The target is a bacterial DUF559 domain-containing protein.

Target sequence: MKKQVHNLKELESQRKYLRSNLTAAEAYLWNYLKKSQLNGRKFRRQHSISHFIVDFYCPKEKLIIELDGQHHLSSTAMEYDEFRTKKLNDLGYTIIRFENKMVFDLLPSVLKEIEDNFKC

Starting minibinder sequence: GQPPVQIRIYRVYRKKGLYYFVVFIYADGSSRVRPVTDPRIAAAYEAERLRLARLRRARGLPSQ

Folding the sequences together gives this model.
Amino acid sequence: MKKQVHNLKELESQRKYLRSNLTAAEAYLWNYLKKSQLNGRKFRRQHSISHFIVDFYCPKEKLIIELDGQHHLSSTAMEYDEFRTKKLNDLGYTIIRFENKMVFDLLPSVLKEIEDNFKC
Amino acid sequence: GQPPVQIRIYRVYRKKGLYYFVVFIYADGSSRVRPVTDPRIAAAYEAERLRLARLRRARGLPSQ
């Protein structure tokens, strides 16, 4: 298994104890995922899978949801996201990544996209 | 229908790659959302988004 050099978040994650400091978009989306309210699926926040910390995780569907601040993504950041996605896909997870602003602007579409990826 | 006055585009990353939610905003304030998976179609919408943004700047309006 190849170790991530970039964006592993070792320093930031550990220092920030991310579970207690979700971004505004993460907090907003959580209000609609918590308590299994989206089609009966339980989600976990800031869950650890292998060496990756993911924003939201549904064990039943092996589904990962991630939120991203897109205002300044470079081609390097896009390459890293593709690498991370491939690694998680190889481990059997499905990943969907939304821009943070989409959560505020198009919440019904975000929730429908998540639901449309439920297979069980 | 009427042509949109503004287009916004949101990217979504999925297992099969990148796709888009294209939002058409109309003069009456209404909007429509269309998912787009074909990158050539998305590029055409991006070009139209930029064209509309230039028109809005030329009229002294905020661009997006």

All structures and outcomes described here come from computational predictions of the binding interface, and none was measured.

## Step 1: Pro35Lys

Carrying Pro35Lys in the binder's third strand, the complex appeared more stable in the prediction than the starting one. The starting binder could not be placed reliably on the target, whereas the variant docked with Lys35 in a salt bridge to Glu113, on a target helix. The new charge probably helped, and so perhaps did removing proline, which lacks the backbone NH that strands use for pairing. This variant became the working design.

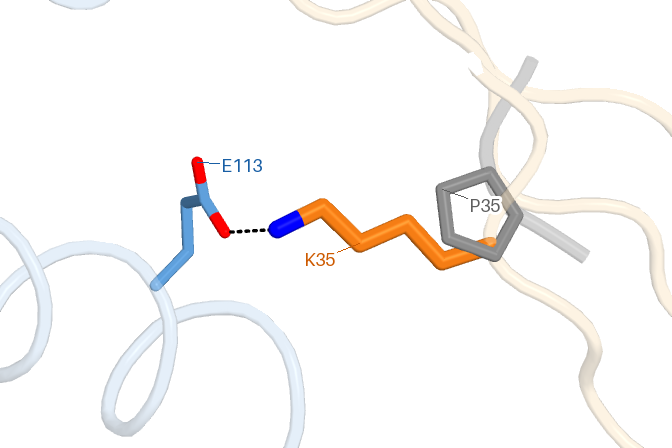
Pro35Lys beside target Glu113, with the old side chain in gray, the new one in orange and the target residue in blue. Only one of the repeated predictions is pictured each time, with dashes for its possible hydrogen bonds; the text counts only contacts that most of the models share.

## Step 2: Phe21Glu

The Phe21Glu variant was predicted to bind less avidly than the working design. Phe21, on the binder's second strand, had rested against target Met102 and Ser109, and with glutamate there was no dependable binding arrangement. Burying a carboxylate against methionine would be costly, which may explain the loss. Phenylalanine stayed.

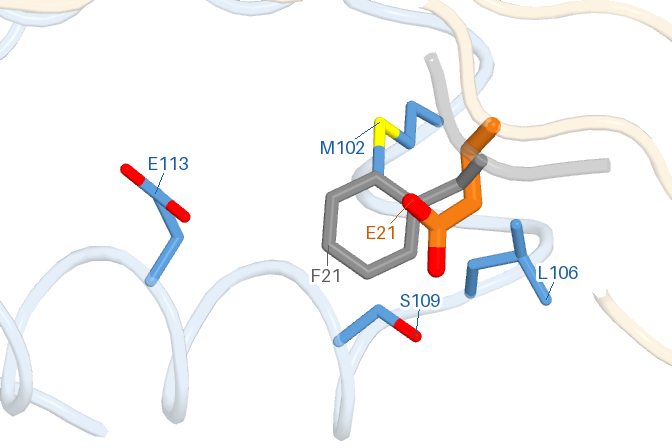
Phe21Glu with target Met102, Leu106, Ser109 and Glu113.

## Step 3: Phe21Ile

Carrying Phe21Ile, the binder formed a weaker modelled interaction than the working design did, and the replacement was dropped. Although isoleucine kept the position hydrophobic, the docking again became uncertain. Hydrophobicity alone was apparently not enough, and the surface at target Met102 and Ser109 may need the reach and flat face of a ring.

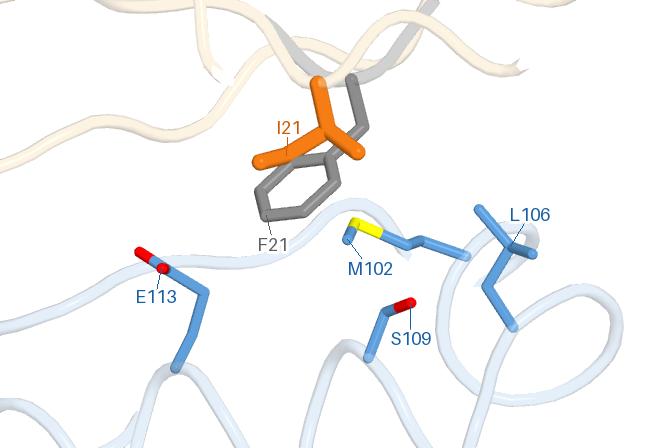
Phe21Ile with target Met102, Leu106, Ser109 and Glu113.

## Step 4: Lys35Gln

With Lys35Gln, the predicted association deteriorated. Lysine had paired with target Glu113, and neutral glutamine left the binder without a well-defined position. Glutamine fits a strand and can form hydrogen bonds, so this result suggests that the gain in step 1 owed something to the positive charge, beyond the removal of proline. Lys35 was retained.

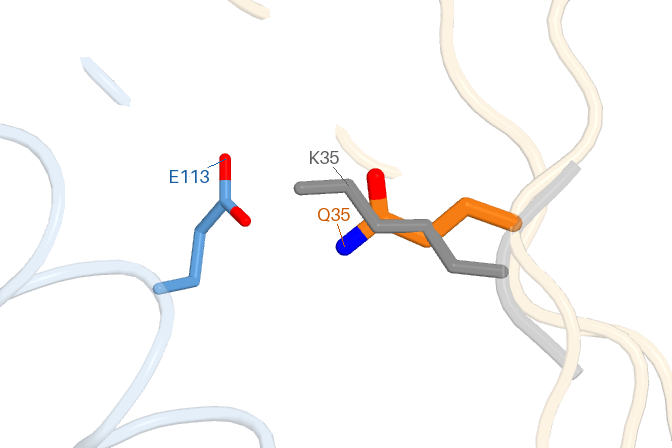
Lys35Gln beside target Glu113.

## Step 5: Arg14Thr

Arg14Thr, in a binder loop, was expected to leave affinity about intact. Arginine had lain against target Ile96 and formed a salt bridge with Glu113, while the shorter threonine only grazed these residues and Ile95. That salt bridge seemed dispensable, perhaps because binder Lys35 already engaged the same glutamate. With nothing gained, Arg14 stayed.

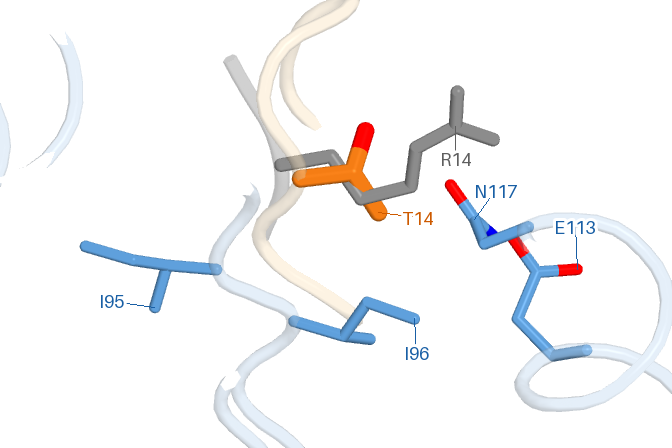
Arg14Thr with target Ile95, Ile96, Glu113 and Asn117.

## Step 6: Arg11Asp

The Arg11Asp variant was computed to bind less strongly than the working design and was set aside. Arg11, on the binder's first strand, had made a salt bridge with Glu99 on a target strand. With aspartate, no convincing complex emerged, plausibly because a long, attracting side chain had given way to a short, repelling one.

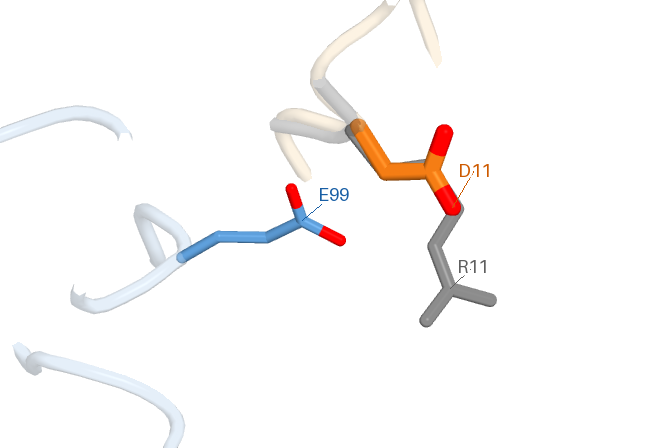
Arg11Asp beside target Glu99.

## Step 7: Gln2Pro

Carrying Gln2Pro, the modelled complex appeared about as stable as that of the working design. Neither residue made lasting contact with the target from this loop at the binder's N-terminus, so proline's restricted backbone probably had little to disturb. The replacement was not carried forward.

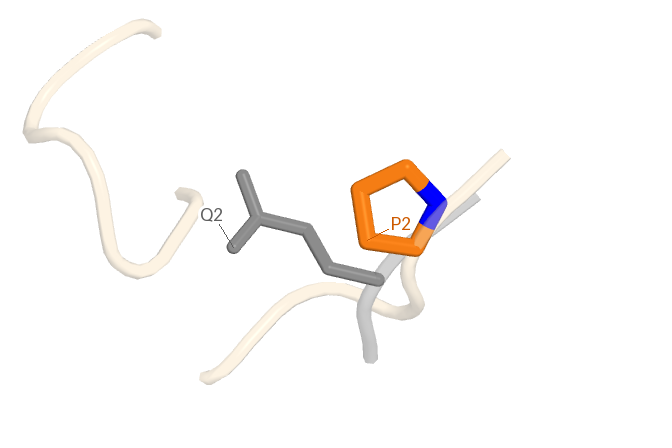
Gln2Pro, with no target residue near enough to be drawn.

## Step 8: Ser63Pro

The Ser63Pro variant was predicted to bind about as well as the working design. Position 63 lay in the binder's C-terminal tail, where neither serine nor proline engaged the target consistently. As at the other end of the chain, distance from the interface probably explains the tolerance. Serine remained.

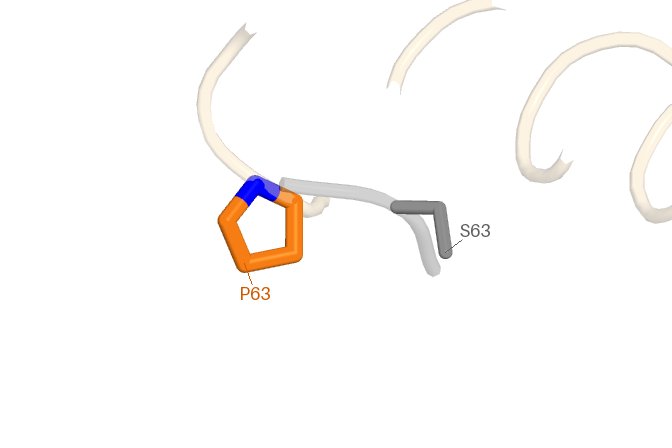
Ser63Pro, with no target residue close enough to show.

## Step 9: Val12Ile

Carrying Val12Ile, the binder made a weaker predicted interaction than the working design did. Val12, on the first strand, had nestled against target Phe98 and Met102, and with isoleucine the binder could no longer be placed with confidence. Both side chains are hydrophobic and beta-branched, and isoleucine is only a methylene larger, which suggests a site with little spare room. Valine was kept.

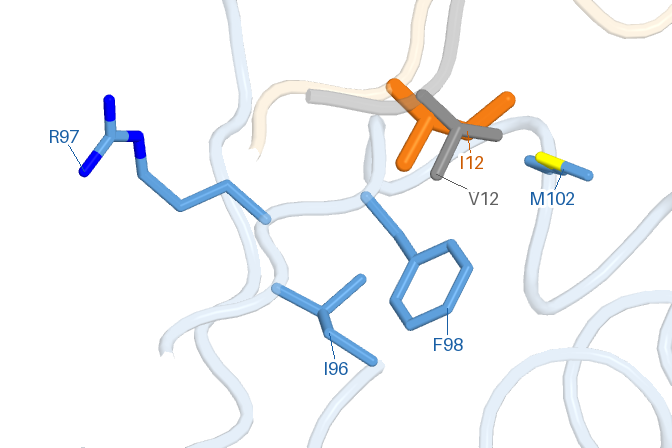
Val12Ile with target Ile96, Arg97, Phe98 and Met102.

## Step 10: Arg8Ala

With Arg8Ala, the modelled association seemed to hold. Although position 8 shared the binder's first strand with Arg11 and Val12, it had no persistent target contact before or after the replacement. Trimming a side chain to alanine tests what it contributes, and this one apparently contributed little. The working design was unchanged.

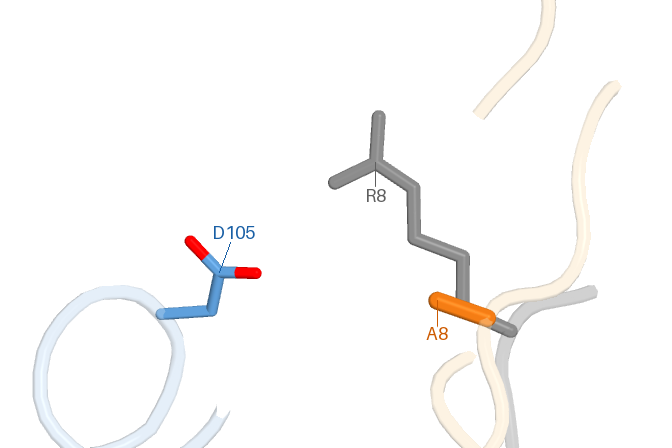
Arg8Ala near target Asp105.

## Step 11: Phe21Arg

Phe21Arg in the binder was expected to lower affinity sharply and was discarded. The ring's packing against target Met102 and Ser109 was gone, and no reliable docking remained. Arginine has length and a flat end, but its charge is hard to bury. Together with the glutamate and isoleucine results, this pointed to a need for a side chain both large and nonpolar.

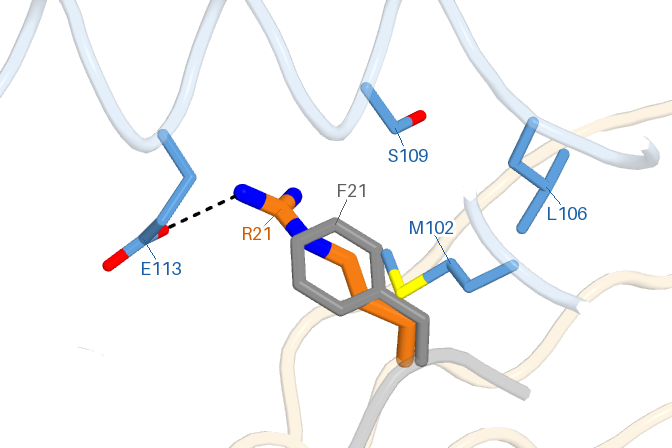
Phe21Arg with target Met102, Leu106, Ser109 and Glu113.

## Step 12: Leu18Ile

The Leu18Ile variant was computed to bind far more strongly than the working design and took its place. Neither residue at this second-strand position was in steady contact with the target, but elsewhere binder Arg11 gained a backbone hydrogen bond to target Glu99. Beta-branched isoleucine favors strand conformations and may have steadied the binder's sheet. The contacts alone do not account for so large a gain.

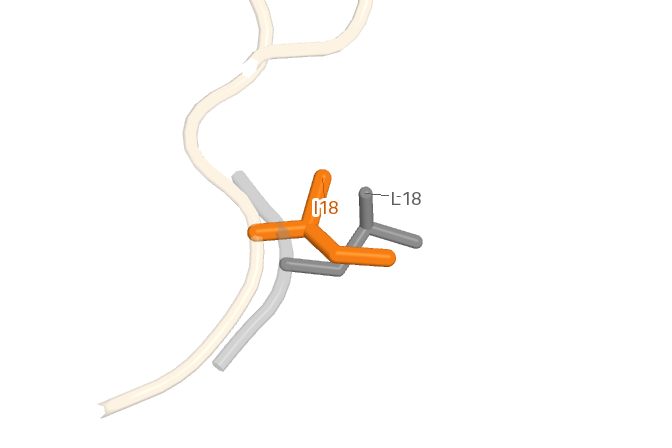
Leu18Ile, with no target residue near enough to be drawn.

## Step 13: Tyr19Leu

Carrying Tyr19Leu, the predicted complex appeared more stable than that of the working design. Leucine leaned on target Glu113 from the binder's second strand, as tyrosine had. Meanwhile binder Arg14 lost its packing on target Ile96, its salt bridge with Glu113 and its hydrogen bond to Asn117. These losses do not explain an improvement, though the smaller side chain may have fitted more comfortably against the target helix. Leu19 joined Ile18 and Lys35 in the working design.

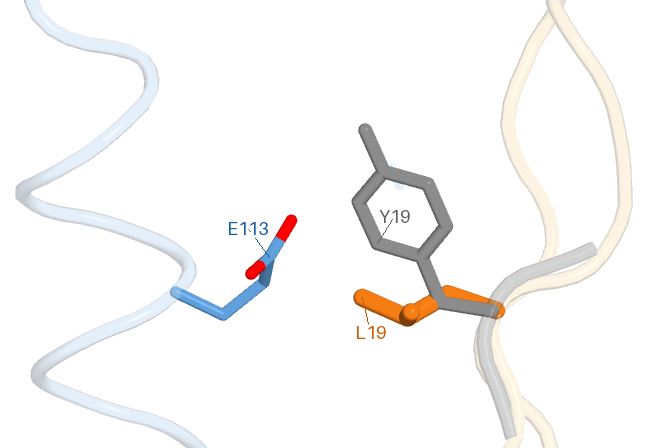
Tyr19Leu beside target Glu113.

## Step 14: Arg59Leu

The Arg59Leu variant was predicted to bind about as avidly as the working design. This position in the binder's helix had no sustained contact with the target in either form, which probably explains why exchanging a charge for a hydrophobic group mattered so little. Arginine stayed.

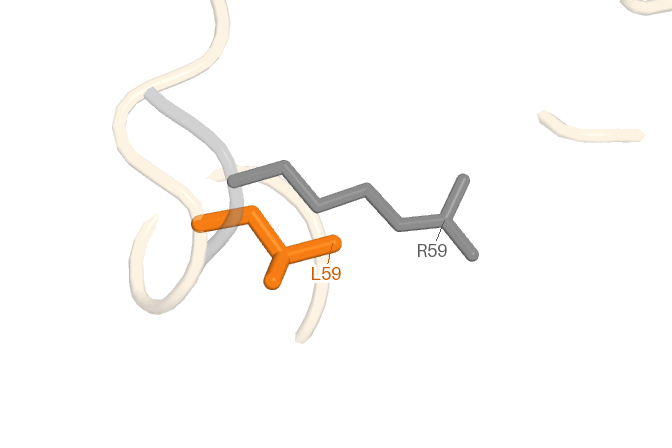
Arg59Leu, with no target residue close enough to show.

## Step 15: Arg14His

Carrying Arg14His, the binder formed a weaker computed interaction than the working design did. By now the loop arginine only brushed target Ile95, Ile96 and Glu113, whereas histidine packed against Ile96 and hydrogen-bonded to Glu113. The added contacts leave the decline unexplained. Since threonine had been tolerated in an earlier background, the cost may have come from accommodating the ring. Histidine was not adopted.

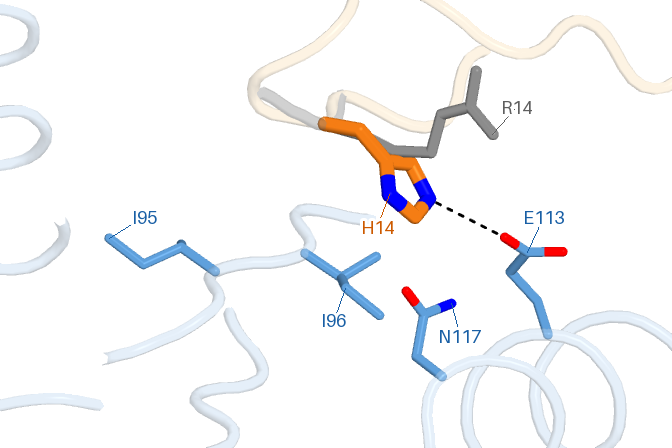
Arg14His with target Ile95, Ile96, Glu113 and Asn117.

## Step 16: Tyr10Ile

With Tyr10Ile, the predicted association deteriorated severely. Tyr10, on the binder's first strand, had spread across target Lys101, Met102, Asp105 and Leu106 and hydrogen-bonded to Asp105. The isoleucine variant had no trustworthy placement, probably because a shorter side chain without a polar tip could provide neither that coverage nor the bond. Tyrosine was retained.

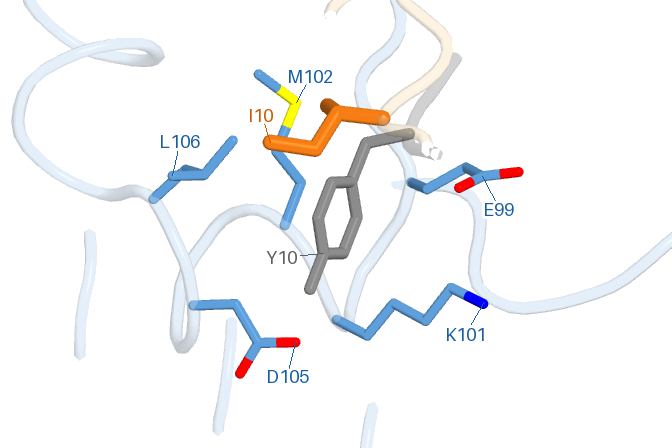
Tyr10Ile, with the variant overlaid on the earlier design's pose, beside target Glu99, Lys101, Met102, Asp105 and Leu106.

## Step 17: Tyr10Arg

Tyr10Arg in the binder was expected to lower affinity, though less drastically than isoleucine had. Arginine still lay along target Lys101, Met102 and Leu106, and it met Asp105 with a salt bridge in place of tyrosine's packing and hydrogen bond. Its length and polar end seemed to do part of the job, but the rigid aromatic ring probably fitted better. Tyr10 again stayed.

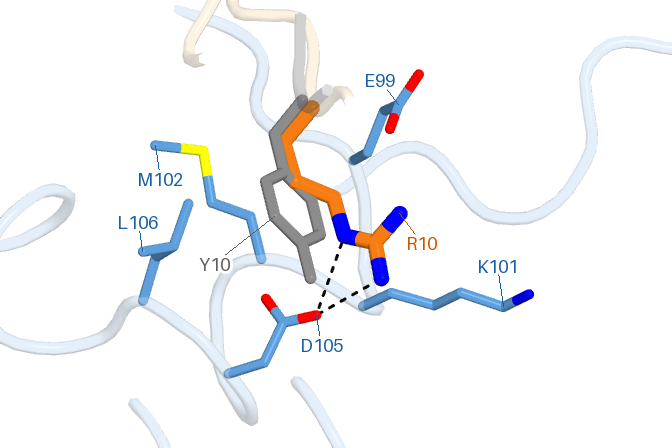
Tyr10Arg with target Glu99, Lys101, Met102, Asp105 and Leu106.

## Step 18: Leu19Phe

The Leu19Phe variant was computed to bind far less strongly than the working design. Phenylalanine still pressed on target Glu113, and binder Arg14 recovered its packing on target Ile96 and its salt bridge with Glu113. However, binder Arg11 lost its backbone hydrogen bond to target Glu99. Both aromatic residues tried at position 19 fared worse than leucine, suggesting that a bulky ring there shifted how the binder sat. Leucine was kept.

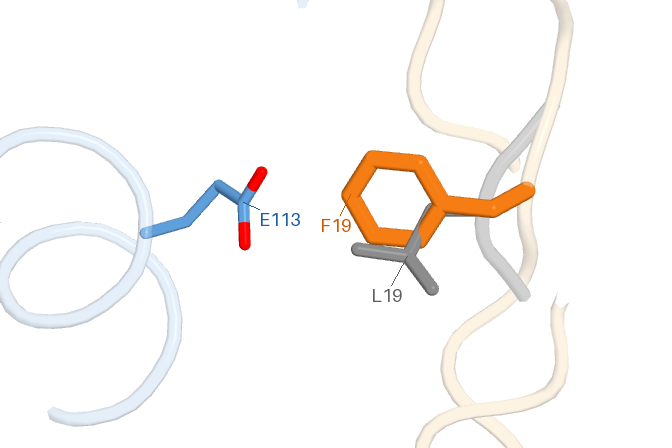
Leu19Phe beside target Glu113.

## Step 19: Arg8Met

Carrying Arg8Met, the modelled complex appeared about as stable as that of the working design, and the replacement was not taken up. Arginine and methionine each only skimmed target Asp105. As with alanine earlier, removing the charge made little difference, consistent with a position on the rim of the interface.

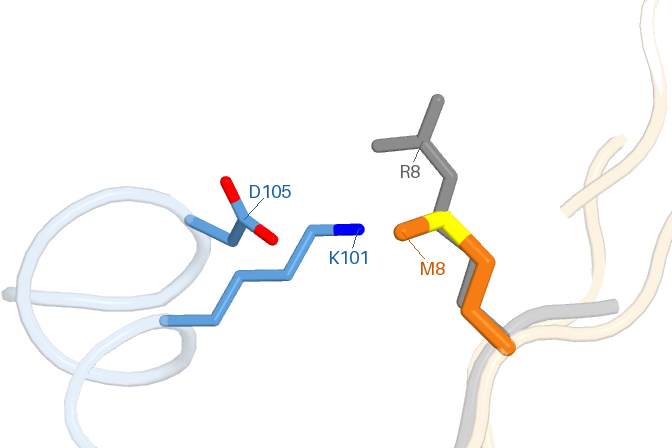
Arg8Met near target Lys101 and Asp105.

## What the predictions favor

The best design overall was Leu18Ile/Tyr19Leu/Pro35Lys, which had a confidently modelled interface and was predicted to bind far better than the starting binder.

Its sequence: GQPPVQIRIYRVYRKKGILYFVVFIYADGSSRVRKVTDPRIAAAYEAERLRLARLRRARGLPSQ

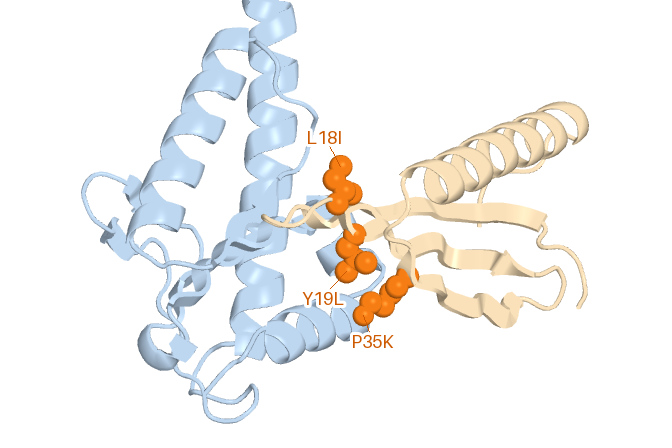
The whole final complex, with the target in pale blue, the binder in pale orange and the Leu18Ile/Tyr19Leu/Pro35Lys side chains as orange spheres.

In this model, the binder's first strand ran alongside a target strand. Binder Tyr13 packed against target Arg97 and shared a backbone-to-backbone hydrogen bond with it, while binder Arg11 held target Glu99 through packing, a backbone hydrogen bond and a salt bridge. Nearby, binder Tyr10, Val12 and Phe21 gathered around target Met102, and binder Val23 rested on target Leu106. Tyr13 and Val23 were never varied, so the best side chains for those positions remain unknown.

The predictions favor a binder that combines this strand pairing with closely fitted packing: tyrosine at position 10 to cover the surface and reach target Asp105, compact valine at 12, and phenylalanine at 21. They favor positive side chains at binder positions 11 and 35, facing target Glu99 and Glu113 respectively. They also prefer leucine at 19 and isoleucine at 18, the latter apparently acting indirectly.

They weigh against a charged or smaller residue at binder position 21, extra bulk at 12, an aromatic ring at 19, histidine at 14, loss of the ring at 10, an acid at 11 and loss of the charge at 35. Binder positions 2, 8, 59 and 63 tolerated the replacements tried. Extra contacts from the loop at position 14 brought no predicted benefit, so the priority for this target appears to be a close fit along the binder's strands.